The surface our binder covers is a stretch of helix, the loop that follows it and the neighbouring strands of a nuclear transport factor 2 family protein from Echinicola. It mixes greasy side chains with polar and charged ones.

The target sequence: MNSAVNRLIFTLLMLAGFSFGLKAQEKEVSDETQIRSVIASLFEGMHERDEGLLKGAFAEEAVLQTIKQGPDGTSVETSRPREFVNELATVPAEMVLEEKILSMEIRQDGAMASVWAPYAFYINGDLSHCGVNSFQLVKKQEGWKVVYIIDTRRKKGC

The starting design, an 88-residue minibinder: SKRRMVLRQLQEWLGNVDPEFAEESHSLIQQLIETAELAEKAGRREARRLRRRLIRLLRELARKHPGSAYSMMFDYFIDQFEEMNRED

Computed backbone of the complex, before any changes:
Amino acid sequence: MNSAVNRLIFTLLMLAGFSFGLKAQEKEVSDETQIRSVIASLFEGMHERDEGLLKGAFAEEAVLQTIKQGPDGTSVETSRPREFVNELATVPAEMVLEEKILSMEIRQDGAMASVWAPYAFYINGDLSHCGVNSFQLVKKQEGWKVVYIIDTRRKKGC
Amino acid sequence: SKRRMVLRQLQEWLGNVDPEFAEESHSLIQQLIETAELAEKAGRREARRLRRRLIRLLRELARKHPGSAYSMMFDYFIDQFEEMNRED
Repeated sequence: MNSAVNRLIFTLLMLAGFSFGLKAQEKEVSDETQIRSVIASLFEGMHERDEGLLKGAFAEEAVLQTIKQGPDGTSVETSRPREFVNELATVPAEMVLEEKILSMEIRQDGAMASVWAPYAFYINGDLSHCGVNSFQLVKKQEGWKVVYIIDTRRKKGC
Repeated sequence: SKRRMVLRQLQEWLGNVDPEFAEESHSLIQQLIETAELAEKAGRREARRLRRRLIRLLRELARKHPGSAYSMMFDYFIDQFEEMNRED
């Protein structure tokens, strides 16, 4: 190939590659960002009592658990996303619910992610409890979904 | 006032609970609603006494339903009434 043809081909490939790369970068959202966004949508759904955000964050097979400390020792409460949504719907609309996520430690292996997230929970501006949320997420065809949460709750050491 | 607001929120919440829960605990829920209505209208000393009764009733409701999905709300209202009684 002569030098002029090679320079034209190289220039067109560089421009096409540059344009394609920029579009790919602008449209590509990292798995970490998607995982953070799903968790943020879950808590926004809780604060706003938004069923669409809540259901969109959970996988259909999702399970929620809470570890409770009582006079008879440690117990585990188990629920499903529907039960969580229904409970939130009973809370008077003017009551302000706020879960503050203090940090997130994310680990990923392919289509699975685990998130360790210390939190503090407030009702009408009063600290209710704190603890840690432990999330398991799965990347499905429609995106990342929460498949499991277990949390601890305590009133001391917040 | 915050005291009146919390009593109204308790009454509204108890009216919103699912029908199966409401049926299982009908008597306790009725006593809670009636006691909260009385506390809204009571003077300082009587309101304090009625808030102690609300705490006892909420604890009884919580004991009847260990692991209830409503445990956050039981705890919230108990804590609020305990704080009010410390202030009074």

Binder helix 1 lies along target T90 and P92, while helix 4 reaches target E87, V91, M95, F121 and I123. Every structure and every effect on binding here comes from a prediction model, and none is measured. Mutations are always in the binder, and each mutant is compared with the current lead, initially the starting design.

Q: M73, in helix 4, rests against target V91 and M95. Is the binder worse after M73L?

A: No, it is predicted to bind about the same, so we keep the starting design. Leucine meets the same residues, as one greasy side chain replacing another might. Elsewhere, binder S68 gains a hydrogen bond to target E87, while W13 and N16 lose theirs to target T90.

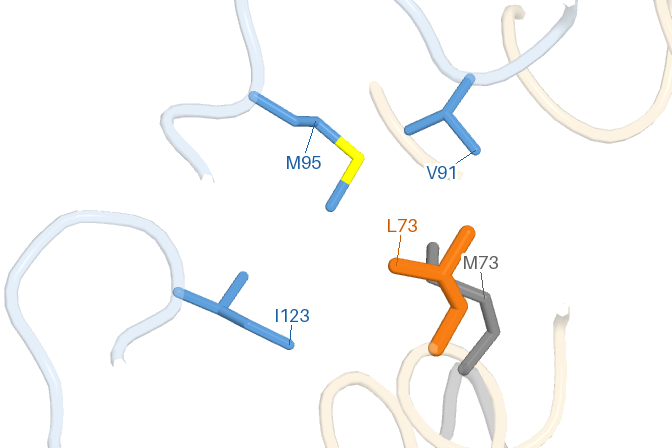
M73L beside target V91, M95 and I123, with the old side chain gray, the new one orange and target residues blue. In every panel, a dashed line is a polar contact in that particular model; some don't hold up in repeat predictions, and the text doesn't count them.

Q: N16, in helix 1, touches target T90 and hydrogen-bonds to its backbone. S68, in the loop before helix 4, only grazes target E77. N16T/S68Y: good idea or bad idea?

A: Good idea: predicted affinity rises, and this becomes the current lead. T16 keeps the hydrogen bond. Y68 settles among target L64, Q65, T66 and F84, hydrogen-bonds to D151, and uses its backbone to bond with S79, E87 and R153. Binder A69 now meets target F84, E87 and L88. Filling this pocket probably helps, though the mutations arrive together.

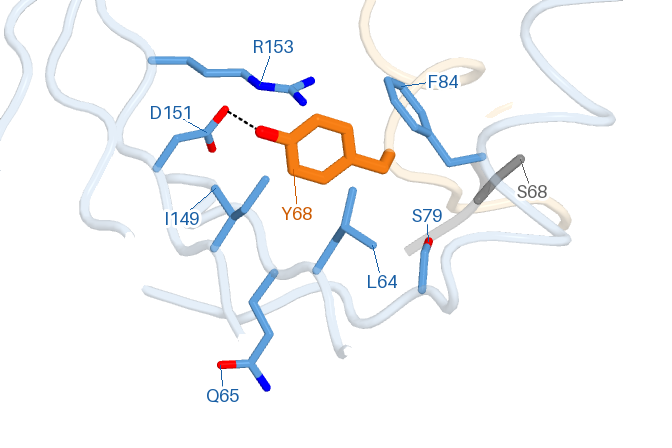
S68Y with target L64, Q65, F84, D151 and R153, the old binder laid onto the new pose.

Q: W13, in helix 1, lies against target T90 and P92 and hydrogen-bonds to T90. Y76, in helix 4, lies against target M95 and I123 and hydrogen-bonds to N124. Does W13H/Y76W make the association less stable?

A: Yes, the modelled association weakens, and the lead stands. Histidine keeps the contacts at 13, while W76 keeps the greasy ones but loses the bond to N124. Either the smaller ring at 13 or the bulkier one at 76 could be responsible.

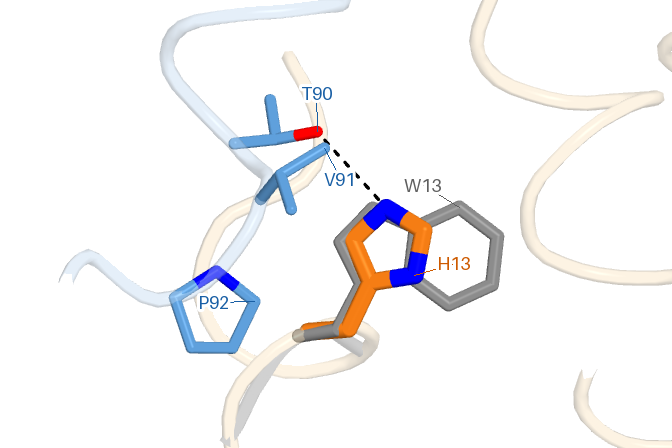
W13H with target T90, V91 and P92.

Q: In the current lead, M73 touches only target V91. Do we get a worse binder with M73L now?

A: No, predicted binding improves, and we carry L73 forward. Leucine reaches both V91 and M95, so it seems to restore a hydrophobic contact that methionine has lost. The same mutation can fare differently once its surroundings change.

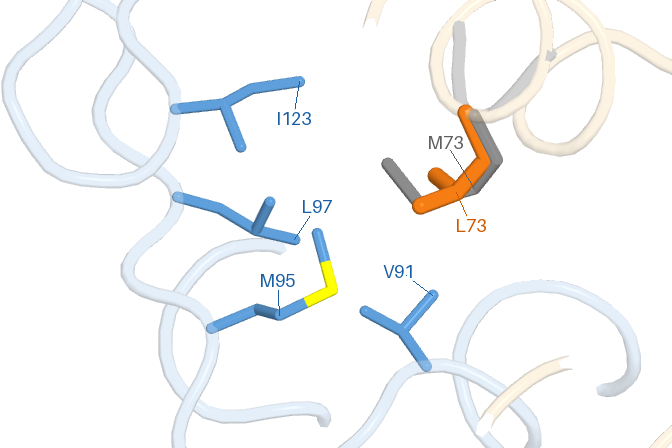
M73L among target V91, M95, L97 and I123.

Q: W13 still sits on target T90 and P92, and Y76 on M95, I123 and N124. Is W13N/Y76V a good idea or a bad one?

A: A bad one: computed binding drops, so we discard it. N13 holds T90 but loses P92, and V76 touches only I123. Binder K2 loses its salt bridge to target D126, and Q9 lets go of target M95 and N124. Shrinking both aromatics plausibly leaves space that helix 1 shifts to fill.

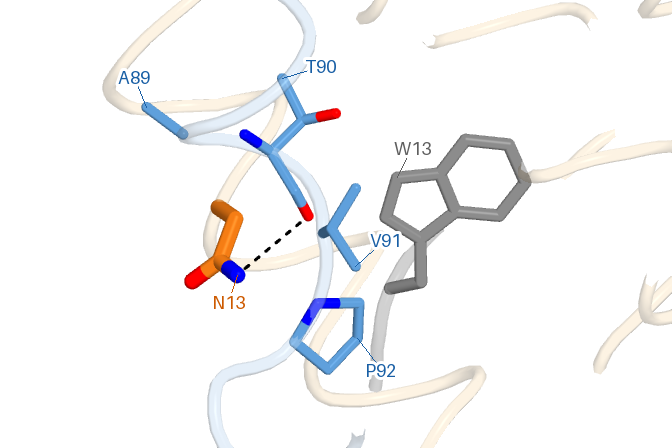
W13N with target A89, T90, V91 and P92, the old binder laid onto the new pose.

Q: Y70, in helix 4, leans on target E87 and bonds to it through its backbone. Y76 has its usual partners, target M95, I123 and N124. Does Y70Q/Y76L destabilize the association?

A: Yes, the predicted association is far less stable, and the lead stays. The model cannot place this binder with confidence, so there are no reliable contacts to explain the loss or divide the blame.

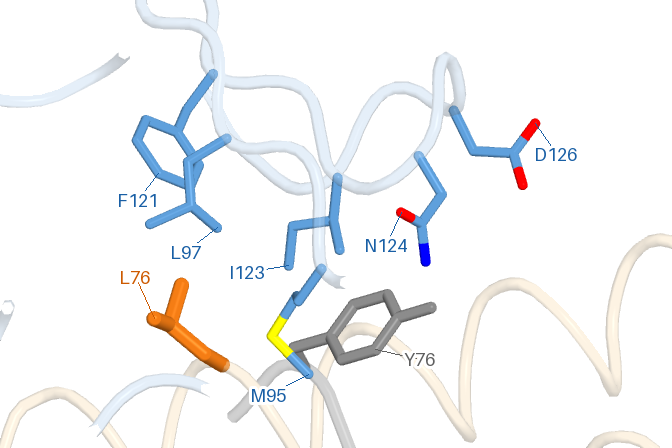
Y76L with target M95, F121, I123 and N124.

Q: In helix 1, T16 hydrogen-bonds to the backbone of target T90, and D18 just brushes T90. Is T16N/D18V a worse binder than the current lead?

A: No, it is predicted to bind better and takes over as lead. The restored asparagine keeps the bond and also nestles against T90, as does binder V17. V18 makes no lasting target contact. Helix 1 may sit more snugly, but we cannot credit either mutation alone.

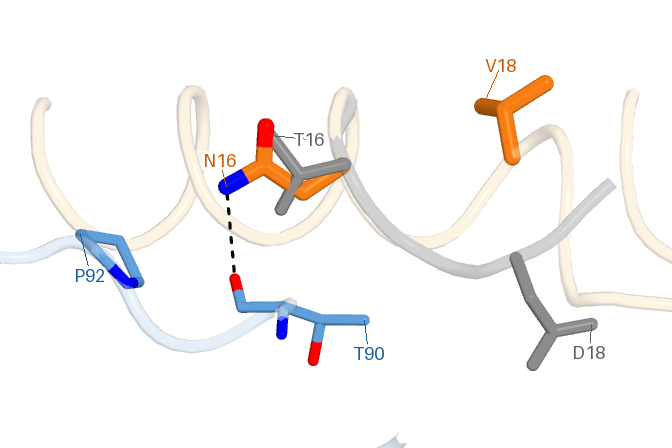
T16N/D18V near target T90 and P92.

Q: D79, in helix 4, forms a salt bridge with target K155. Good idea or bad idea to try D79Y?

A: Bad idea; predicted binding falls, and D79 stays. Tyrosine hardly reaches K155, and binder Q9 and Y76 loosen against target E94 and N124, respectively. The likely cause is that a neutral ring cannot replace the charge pairing.

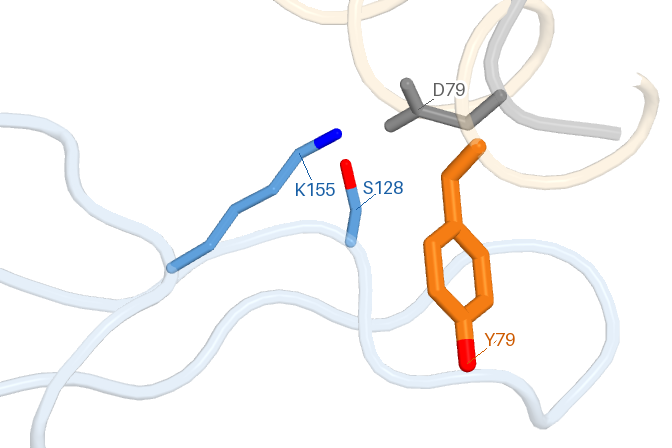
D79Y with target S128 and K155.

Q: Y68 fills the pocket of target L64, Q65, T66, F84 and D151, with hydrogen bonds to D151, E87 and R153. Does Y68R make the complex less stable?

A: No, computed stability is about the same, and we keep tyrosine. Arginine still touches L64 and F84, retains the backbone bonds, hydrogen-bonds to Q65 and T66, and forms a salt bridge with D151. Nearby target R153, also positive, may offset the gains.

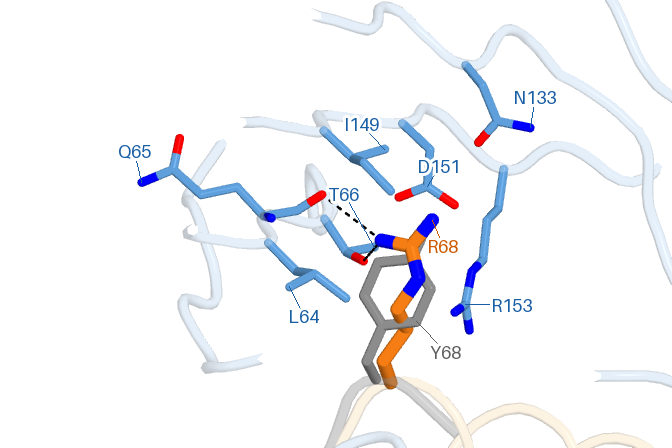
Y68R with target L64, Q65, T66, D151 and R153.

Q: V6 and P19, both in helix 1, have no consistent contact with the target. Is the binder worse after V6I/P19E?

A: No, predicted binding is much the same, and the lead is unchanged. Neither new residue engages the target, which probably explains it. Binder Q80 loses its hydrogen bond to target D126 without evident cost.

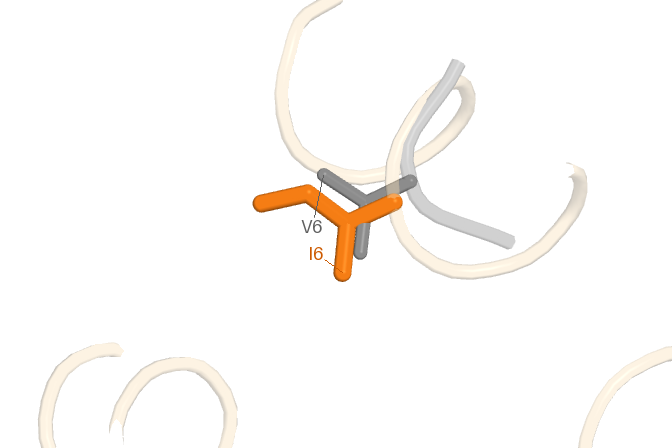
V6I, with no target residue near enough to draw.

Q: Back to Y68, in its pocket between target L64, F84 and D151. Y68I: good idea or bad?

A: Bad; modelled affinity drops, and tyrosine stays. The binder shifts, I68 finds no stable partner, and binder A69 leaves target F84. Isoleucine branches right beside the backbone, which may prevent the loop from seating here. Being greasy is apparently not enough.

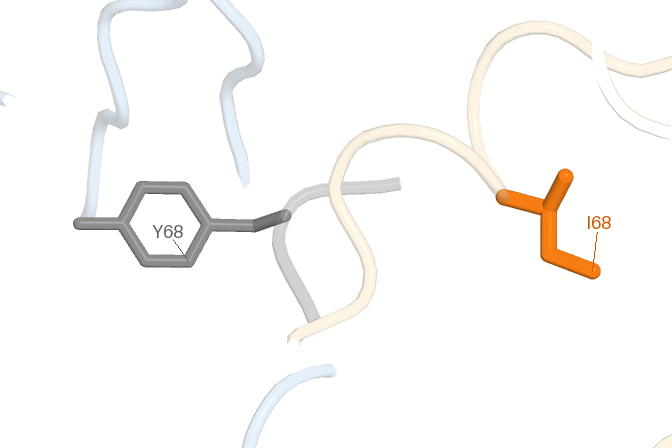
Y68I, the old binder laid onto the new pose, with no target residue near enough to draw.

Q: D75, in helix 4, only skims target K155. Does D75E weaken the association?

A: No, predicted stability holds, and we keep D75. Glutamate offers the same charge with longer reach, yet it too only skims K155.

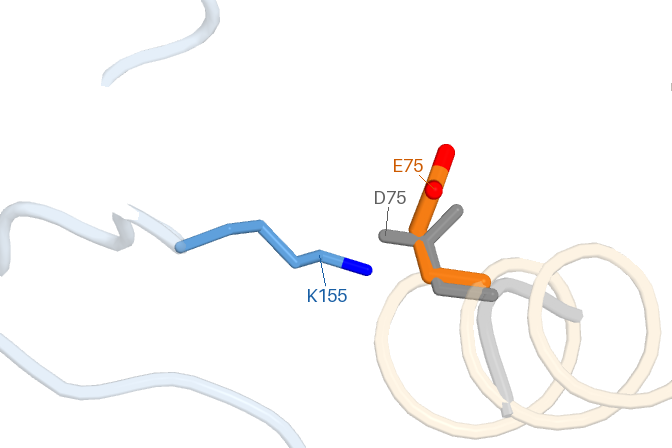
D75E with target K155.

Q: Besides filling its pocket, Y68 hydrogen-bonds to target D151. Does Y68F leave us with a worse binder?

A: No, it is expected to bind about as well, and the lead stands. Phenylalanine loses that bond but preserves the ring contacts and the backbone bonds to target E87 and R153. The hydroxyl therefore seems dispensable.

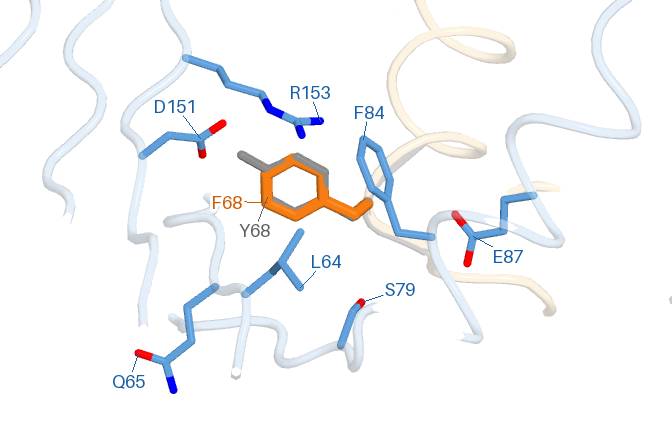
Y68F with target L64, Q65, F84, D151 and R153.

Q: W13 contacts target T90 and P92, and Y76 contacts M95, I123 and N124, with hydrogen bonds to T90 and N124. Is W13L/Y76F a good idea?

A: No, predicted binding drops, and we set it aside. L13 touches V91 and P92, but T90 loses its contacts with binder residues 13, 16 and 17. F76 keeps M95 and I123 and loses N124. The looser hold on T90 is a plausible cause, though this pair cannot establish it.

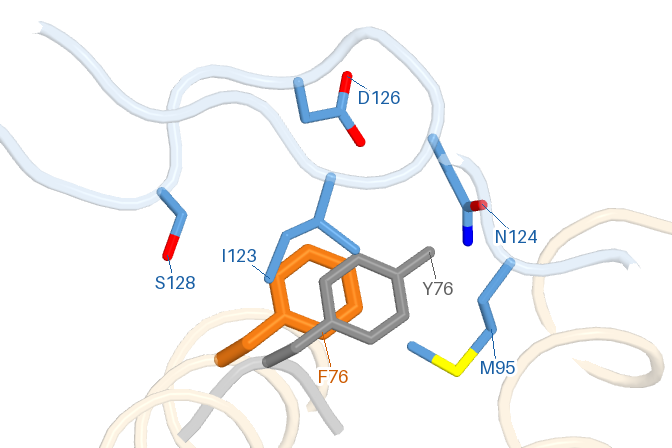
Y76F with target M95, I123, N124 and D126.

Q: E23, in helix 2, makes no regular target contact, while Y68 occupies the pocket by target L64 and F84. Does E23P/Y68P make the association less stable?

A: No, modelled stability is about the same, and the lead remains. P23 stays clear of the target. P68 rests on target S79, F84 and E87 and keeps the backbone bond to R153. Seating the loop may matter more than filling the whole pocket.

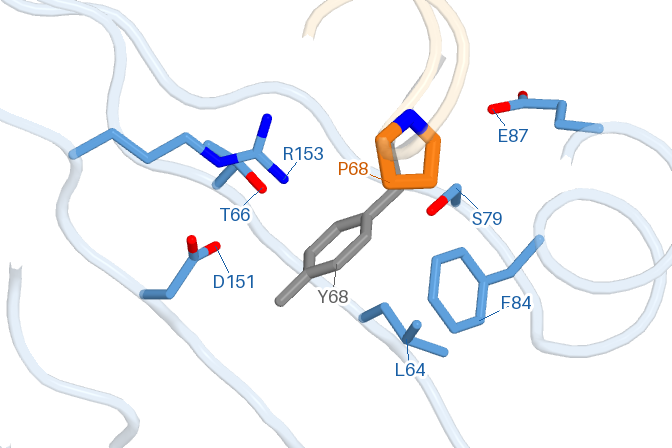
Y68P with target S79, F84, E87 and R153.

Q: E20, in helix 1, scarcely touches target T90, and Y68 spans target L64, F84 and D151. Is the binder worse with E20N/Y68M?

A: No, predicted binding is similar, so neither mutation is kept. N20 only grazes target N86 and T90. M68 touches target L64, S79 and F84 and keeps the backbone bonds to E87 and R153, suggesting that a flexible chain can substitute for the ring.

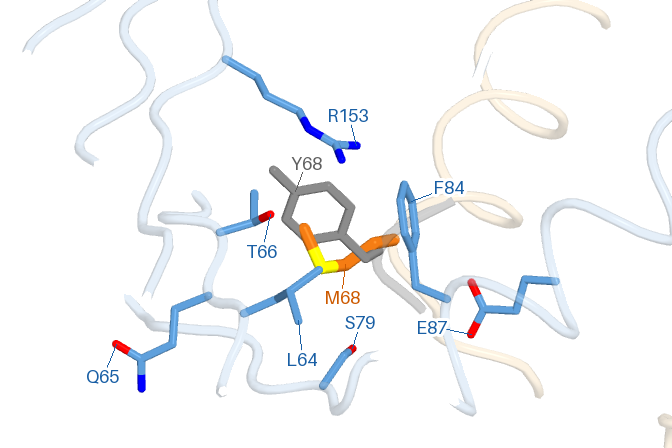
Y68M with target L64, S79, F84, E87 and R153.

Q: A69, in helix 4, touches target F84, E87 and L88, with a backbone bond to E87. Y76 meets target M95, I123 and N124. A69G/Y76R: good idea or bad idea?

A: Neither, really. Computed binding holds steady, and so does the lead. G69 retains only the backbone bond. R76 lies along target I123 and S128, giving up M95 and N124. New links, including a salt bridge from binder D75 to target K68, may compensate. The bond from position 76 to N124 is apparently not essential.

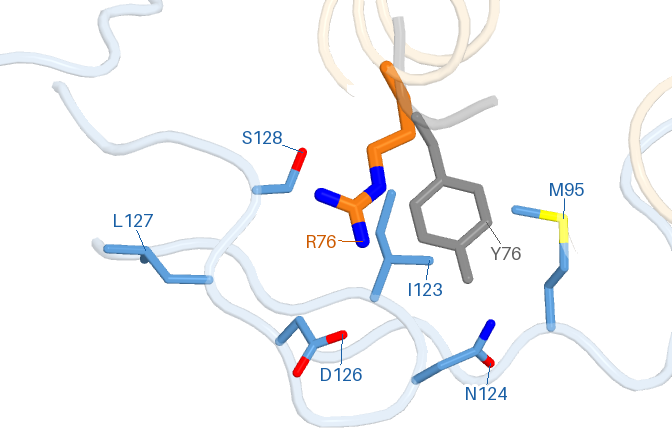
Y76R with target M95, I123, N124 and S128.

Q: Q9, in helix 1, touches target E94 and M95 and hydrogen-bonds to N124. Y68 lies by target L64, F84 and D151. Does Q9M/Y68K make the association less stable?

A: No, predicted stability barely changes, and the lead stays. M9 keeps E94 and M95 but loses the hydrogen bond. K68 of the binder touches L64 and F84 and pairs with D151 near target R153, probably making a trade much like arginine's.

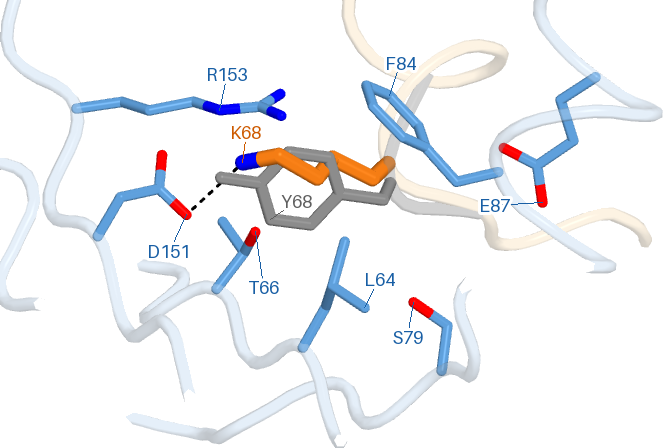
Y68K with target L64, F84, D151 and R153.

The best design overall carries D18V/S68Y/M73L, with N16 restored. It is predicted to bind far better than the starting design, and the model is confident in its interface.

Its sequence: SKRRMVLRQLQEWLGNVVPEFAEESHSLIQQLIETAELAEKAGRREARRLRRRLIRLLRELARKHPGYAYSMLFDYFIDQFEEMNRED

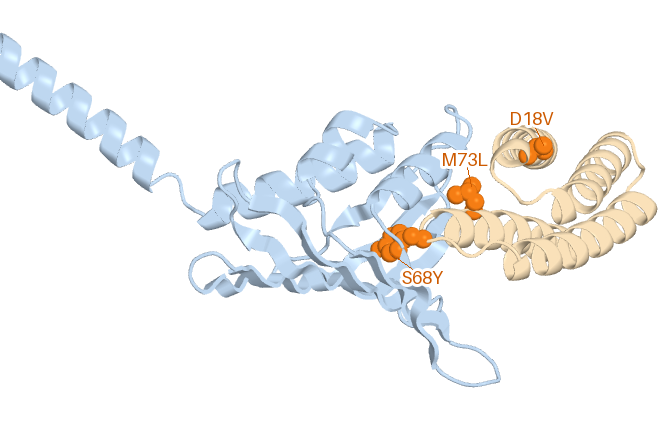
The final complex, target pale blue and binder pale orange, with side chains that differ from the start as orange spheres.

So what does this target want? The predictions favor a binder loop seated against target F84, with backbone bonds to R153 and usually E87. Tyrosine at binder position 68 achieves this, as do phenylalanine and arginine and, in double mutants, methionine, lysine and proline. Avoid isoleucine there.

Along helix 4, they favor hydrophobic leucine at 73 against target V91 and M95 once the loop is seated, and acidic aspartate rather than tyrosine at 79, facing target K155. Along helix 1, they favor W13 and N16, which both touch and hydrogen-bond to target T90.

Keeping the aromatics W13, Y70 and Y76 is the safer choice. Replacing Y76 together with either of the others always lowers predicted binding, although none is tested alone and arginine at 76 is tolerated alongside A69G. The changes tried at peripheral positions 6, 19, 20, 23 and 75 offer no predicted gain.